The target is an acyl-CoA thioesterase from the Terrabacteria group.

Target sequence: MGATRRTGNPSARRPRAVTETVTRFRVRYAETDAMGIVHHSEYAVWFEAGRSDFFRAAGLAYAECEARGVFLPVTELYVRFSHPAFYDEEVAICTRLAELRSRGLTFRYEVRNAADLLLATGHTRHICVNKNRDVQTIPIWLRQILTGGASVL

Starting minibinder: MPKRRWAGVLEVHIKLDPNGNKVTVTATNAKILKVEQDKNEITVTLRPKGSPDKDDEDTVRLPKKKQ

In silico complex, binder last:
Amino acid sequence: MGATRRTGNPSARRPRAVTETVTRFRVRYAETDAMGIVHHSEYAVWFEAGRSDFFRAAGLAYAECEARGVFLPVTELYVRFSHPAFYDEEVAICTRLAELRSRGLTFRYEVRNAADLLLATGHTRHICVNKNRDVQTIPIWLRQILTGGASVL
Amino acid sequence: MPKRRWAGVLEVHIKLDPNGNKVTVTATNAKILKVEQDKNEITVTLRPKGSPDKDDEDTVRLPKKKQ
């Protein structure tokens, strides 16, 4: 980045930014078909769990974000399914904030089993809106939480 | 116990226009059978190609009002 510009280096030391979270759980019977294979619809639910944990680890539960009038509905879902997940298998959802724009953001996900096999990947894109569904800029306080204060505003 | 694997990688991509007027759905290695939308979600029904059971249908859902 432009080294000749004033960079965001405030007097307060920034905490380390959360770059990745891992959400682990065991596949439940209700998530699977008669053959014990996870329904493809469950991965979006798993992605939601992952990004919820990302928000929590960054310092603000998403429910609190909405209580402050900031909403991040999903506008795009991509899933690439490489291998099935099975009933009672432990899976790990690795979640990263891949892109942070003025009015939106992107999470990327990797789903792995206990043998560290990559089962699926994907991303979700989100647009920032207020309670009336008007598009708005991501507030500075939220941007700072999501980046650990790294972004210059 | 051993199950037959799909021949290829299945991909599903659901996009909602920022104005909410248009839904675009694409898939690889699956036939898109139906795209349904209501106020709460978008549901894509699909059949993976190369499935040994031609009645094998599955869904992918995008909630519209949640993070």

Every structure and effect described here comes from a structure prediction model, and no binding was measured.

## Mutant 1: H13R + K66E

Binder H13, on the first strand, hydrogen bonded to target E76 and rested against Y78, while K66, in the binder's tail, grazed target P73 and V74. With both mutated, predicted binding was much weaker. The model could not place the binder with confidence, leaving no contacts to show which mutation was responsible.

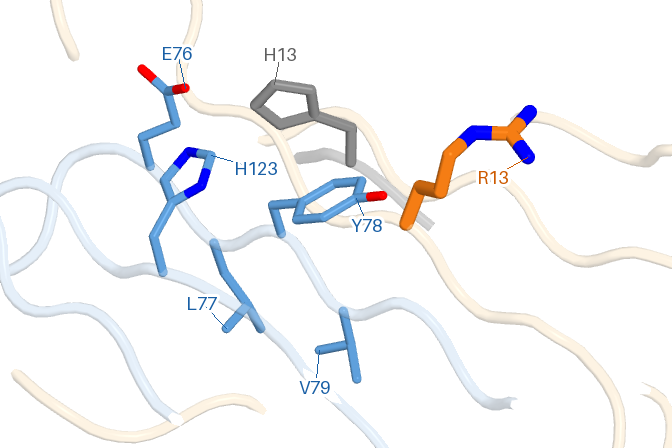
H13R overlaid on the parent pose near target E76, Y78 and H123, with the old side chain gray, the new one orange and target residues blue. In every panel, a dashed line is a polar contact in that particular model; the description keeps to bonds found in a majority of the models.

## Mutant 2: T43V

T43 sat on the binder's fourth strand and made no lasting contact with the target. Predicted affinity increased, and T43V joined the parent sequence.

The valine also stayed clear of the target. Elsewhere, binder W6 settled against target H83 and P84, and binder R61 lost its hydrogen bond to S41. Valine suits β-strands and may have steadied the fold, though the contacts offer no direct explanation.

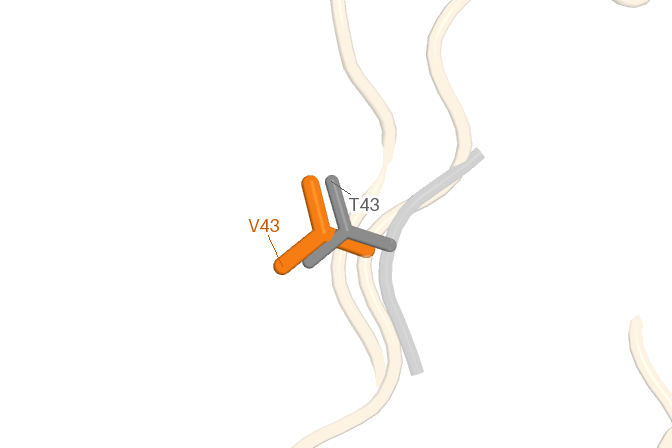
T43V, with no target residue close enough to draw.

## Mutant 3: V12I + L62G

Binder V12 paired backbone to backbone with target V79, and L62, on the fifth strand, leaned on target V74. This mutant was far less likely to bind, by the model, and was dropped.

No reliable pose emerged. Glycine removes a hydrophobic side chain and loosens a strand, while isoleucine could crowd the strand pairing, so either might have contributed.

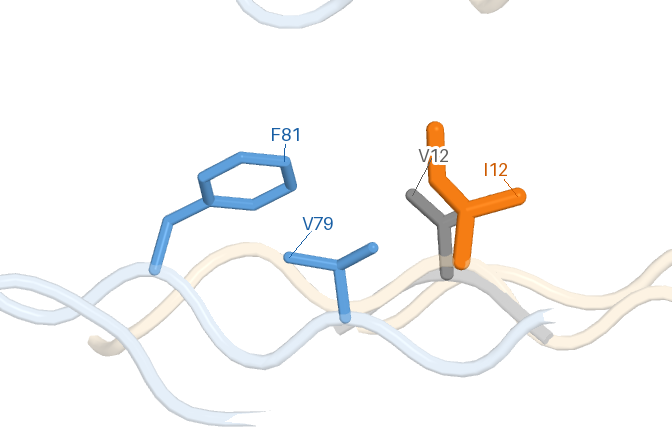
V12I superimposed on the parent pose, beside target V79 and F81.

## Mutant 4: E11G + Q67V

Binder E11 hydrogen bonded to target Y78 and lay against Y78 and R80. The terminal Q67 hydrogen bonded to target R51 and S52 and touched Y62. The calculation disfavored the pair, so the parent sequence stood.

G11 only brushed V79 and R80, V67 kept just the Y62 contact, and binder K66 lost a backbone hydrogen bond to target V74. Neither new side chain can hydrogen bond, which probably weakened both sites.

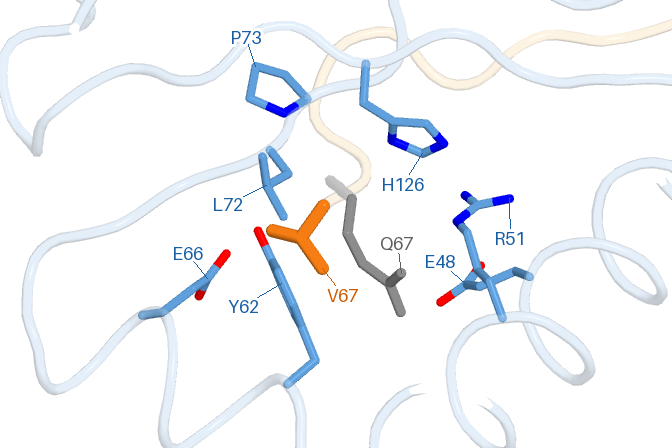
Q67V among target residues including R51, Y62 and P73.

## Mutant 5: K66Y

In the parent sequence, binder K66 made a backbone hydrogen bond with target V74. Predicted affinity was lower with tyrosine, which was not kept.

The ring packed against target Y62, E66 and P73, but the backbone bond disappeared, along with a hydrogen bond from binder Q67 to target R51 and the packing of binder D58 on H39. Accommodating the large ring may have pulled the tail out of position.

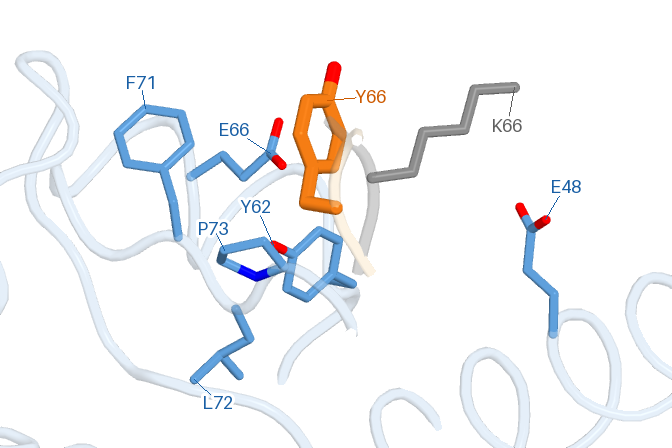
K66Y near target Y62, E66 and P73.

## Mutant 6: K15F + K66R

Binder K15 lay against target E76, and K66 held its backbone bond to V74. Predicted binding was weaker, and neither mutation was retained.

F15 still touched E76, but without a positive charge to complement it, and R66 found no stable partner. Binder W6 left target H83 and P84. New contacts, including binder P2 with target F86 and P18 with I127, apparently did not compensate.

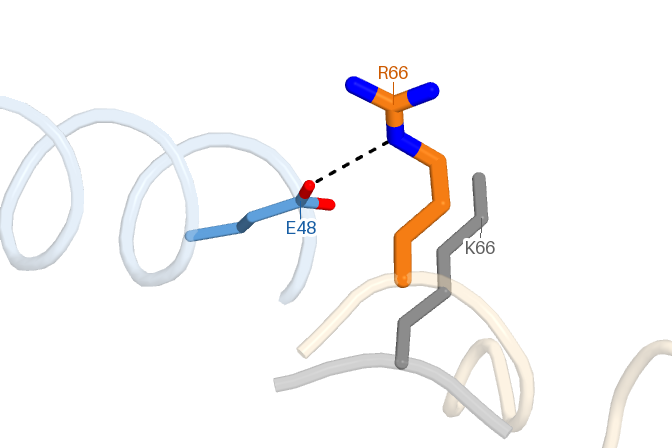
K66R, with target E48 nearby.

## Mutant 7: I14F

Binder I14 paired with target L77 through the backbone. Phenylalanine there decreased predicted affinity, so isoleucine stayed.

F14 preserved the pairing and added packing against L77, yet binder W6 lost target H83 and P84, and D58 lost H39. The bulkier ring may have shifted the binder enough to cost more than it gained.

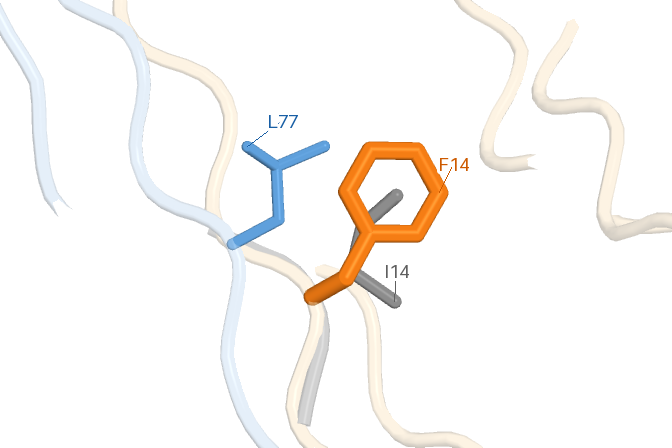
I14F next to target L77.

## Mutant 8: P18K

P18, in a binder loop, only skimmed target I127. Lysine left predicted binding essentially unchanged and was not adopted. It made no persistent contact, suggesting that this position contributed little to the interface.

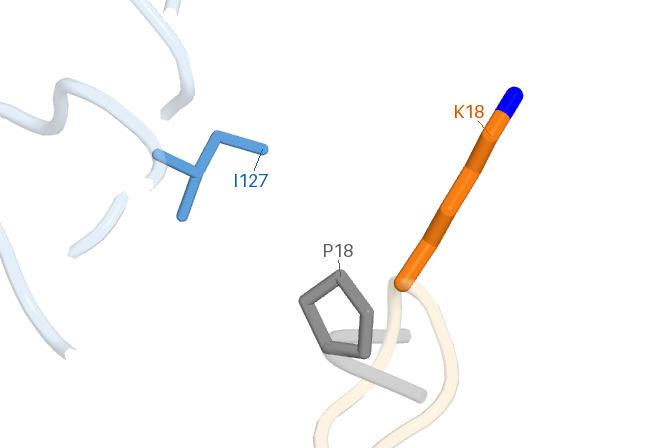
P18K beside target I127.

## Mutant 9: L10I + D56Y

Binder L10 paired with the backbone of target F81 and packed against F81 and H40, whereas D56 sat in a loop without a regular target partner. Predicted affinity was higher, and both mutations entered the parent sequence.

I10 kept its F81 contacts but gave up H40, and Y56 did not engage the target. Binder V9 gained target S82, while W6 lost H83 and P84 and D58 lost H39. Isoleucine's preference for strands may have helped, but the contacts do not account for the gain, and neither mutation was tested alone.

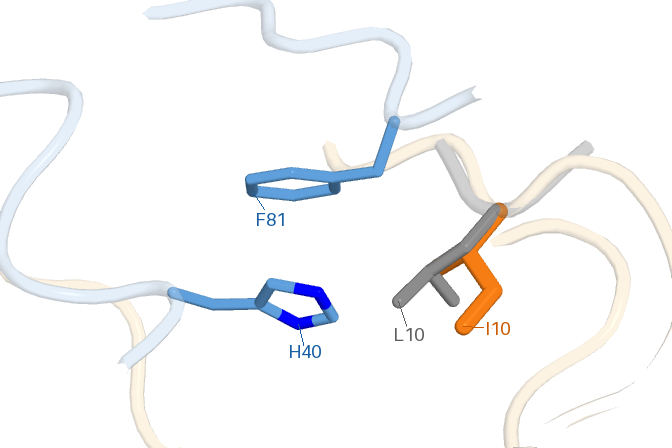
L10I with target H40 and F81.

## Mutant 10: N19K

Binder N19, another loop residue, had no consistent target contact. The calculation was indifferent to the mutation, and the parent sequence kept asparagine. Lysine found no partner either, so the added charge probably had little to act on.

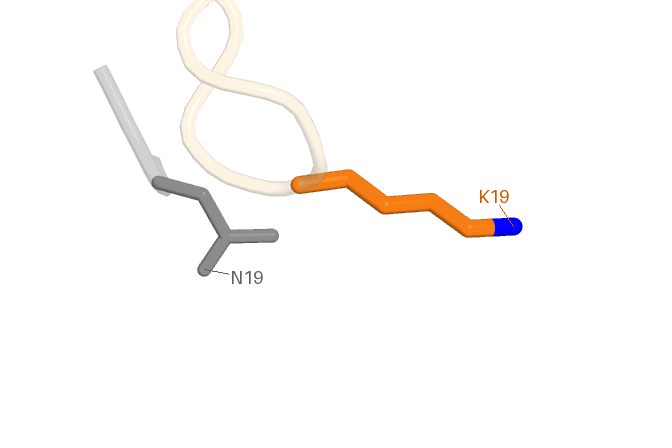
N19K, with the earlier binder overlaid on the new pose and no target residue near enough to show.

## Mutant 11: I14F + Q67N

Binder I14 paired with target L77, while Q67 hydrogen bonded to R51 and S52 and packed against R51 and Y62. By the model, this mutant was less likely to bind, and it was set aside.

F14 again added packing on L77. The shorter N67 retained the backbone bond to R51 and the Y62 contact but no longer reached S52. Since I14F had been disfavored alone, the asparagine's own effect is uncertain.

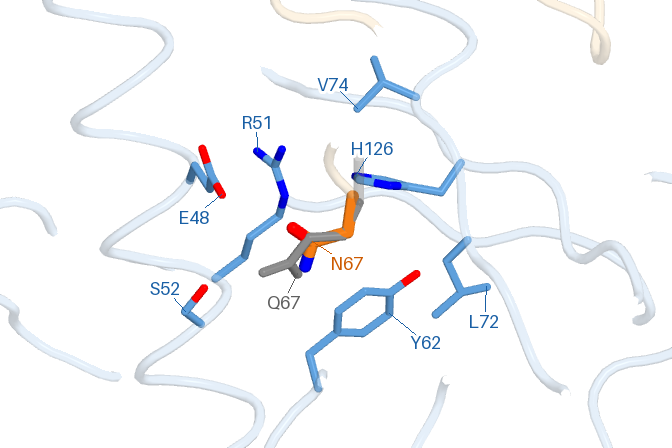
Q67N near target R51, S52 and Y62.

## Mutant 12: L62A + K66H

Binder L62 packed against target V74 and L77, and K66 bonded to the V74 backbone. Predicted affinity stayed about level, so the parent sequence remained.

A62 still touched L77, while H66 lost the backbone bond and merely grazed L72, P73 and V74. Binder P63 moved against V74 and D58 regained target H39, perhaps offsetting the losses. Neither the leucine nor that backbone bond appeared indispensable.

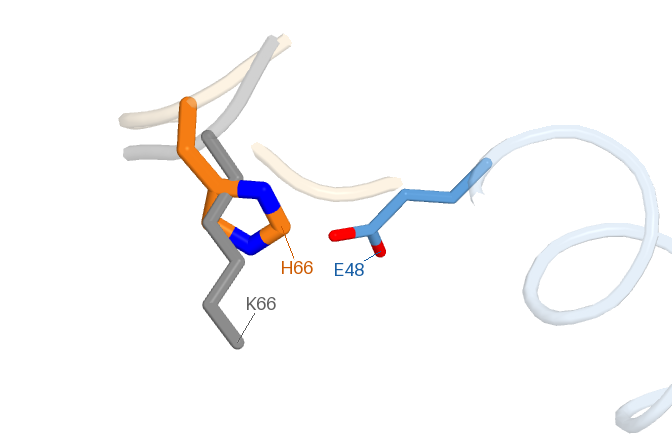
K66H, shown with target E48.

## Mutant 13: V12M + D58Y

Binder V12 paired with target V79, and D58 packed against target H40, hydrogen bonding to both its backbone and its side chain. Predicted affinity decreased, and the pair was discarded.

M12 held the pairing and reached L77, as did binder I14, though V9 lost target S82. Y58 touched H40 without hydrogen bonding to it. Losing the aspartate's polar anchor is a plausible cause, but methionine may share the blame.

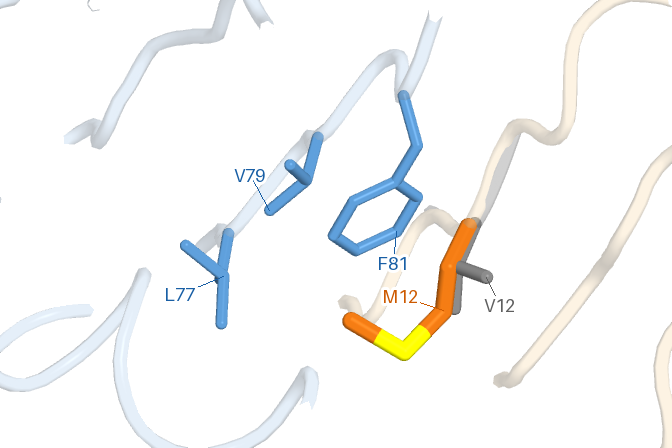
V12M alongside target L77, V79 and F81.

## Mutant 14: V9I

Binder V9, just before the first strand, rested on target R80 and S82. Isoleucine made no appreciable difference to predicted binding and was not carried forward.

It touched the same residues, as might be expected of so similar a side chain. Added packing of binder W6 on target P84 and H13 on E76 brought no evident benefit.

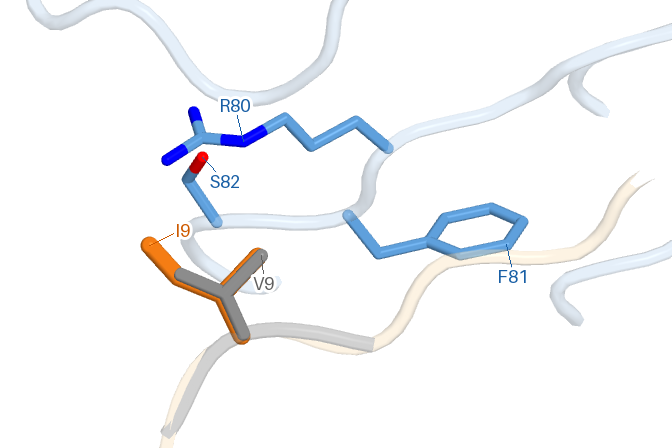
V9I by target R80, F81 and S82.

## Mutant 15: V9P + L46Y

Binder V9 lay against target R80 and S82, while L46, on the fourth strand, had no lasting target contact. Predicted binding was stronger, and this became the parent sequence.

Y46 packed against target H40 and hydrogen bonded to it, while P9 kept only R80. Binder R4 formed a salt bridge with target D33 and W6 met F81 and S82, although R5 left M35. Tyrosine offers histidine both a ring and a hydroxyl, and proline may have stiffened the binder's opening loop. Either could explain the gain.

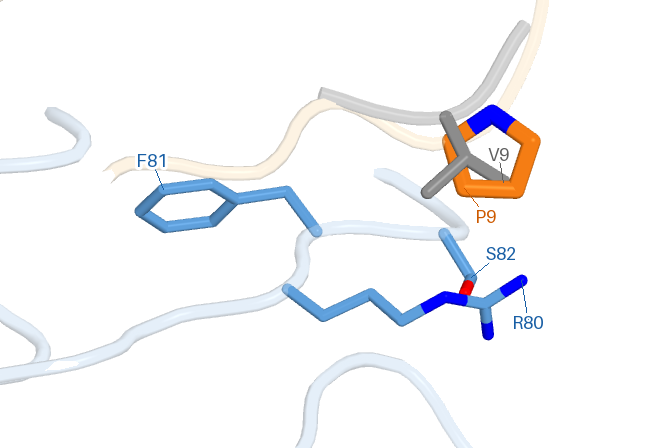
V9P close to target R80, F81 and S82.

## Mutant 16: K3N + T59S

Binder K3 had no steady partner, and T59 made a backbone hydrogen bond with target S41. Predicted affinity was about the same, so neither mutation was kept.

N3 touched target F86, and S59 preserved the backbone bond, which needs no particular side chain. The salt bridge to target D33 passed from binder R4 to R5, while W6 lost F81 and R61 lost S41. These changes may have roughly cancelled.

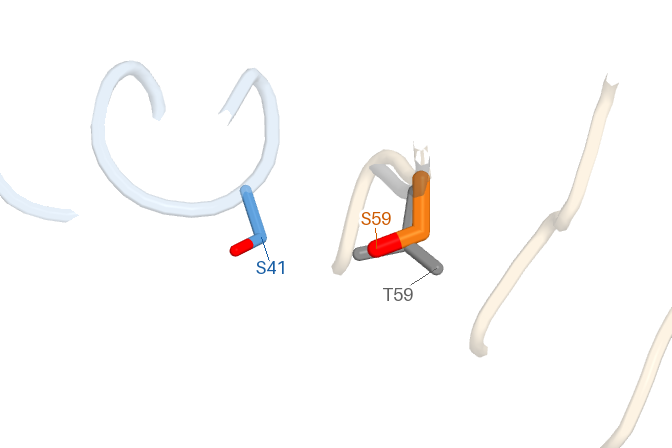
T59S next to target S41.

## What the predictions favor

The best design was mutant 15, carrying V9P + L10I + T43V + L46Y + D56Y. Its modelled interface was confident, and its predicted binding was much stronger than that of the starting design.

Final sequence: MPKRRWAGPIEVHIKLDPNGNKVTVTATNAKILKVEQDKNEIVVTYRPKGSPDKDYEDTVRLPKKKQ

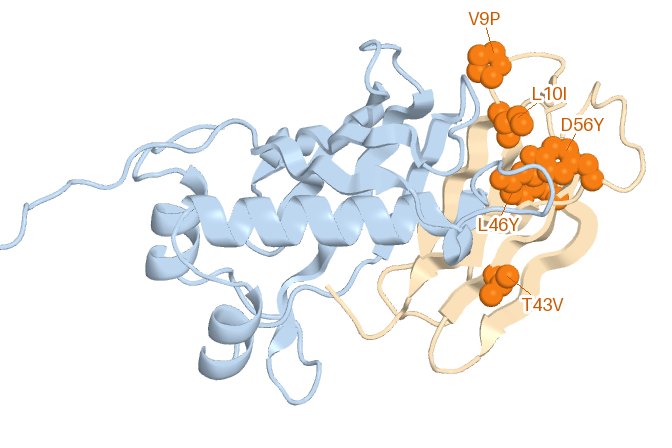
The final complex, with the target pale blue, the binder pale orange and the mutated side chains as orange spheres.

The predictions favor a binder that extends the target's sheet, with binder I10, V12, I14 and L16 pairing with target F81, V79, L77 and T75. Modest aliphatic side chains suited these positions, while every mutant that enlarged 12 or 14 was disfavored. Between them, the favored designs kept polar E11, H13 and K15 facing target R80, Y78 and E76.

Around target H40, the model favored side chains able to hydrogen bond, with D58 and Y46 in the best design, alongside the backbone bond from T59 to target S41. Hydrophobic binder V60 and L62 covered target F81, L77 and V74, though alanine at 62 was tolerated together with K66H. At the ends, binder R4 paired with target D33, W6 lay against the F81 to P84 stretch, and Q67 reached R51 and S52.

The calculations argue against aromatic bulk at binder position 14 and tyrosine at 66. Less certainly, because those mutations came in pairs, they also discourage glycine in the contacting strands and removing the hydrogen-bonding side chains at 11, 13, 58 and 67. Extra packing alone often failed to raise predicted affinity, especially when existing hydrogen bonds were lost.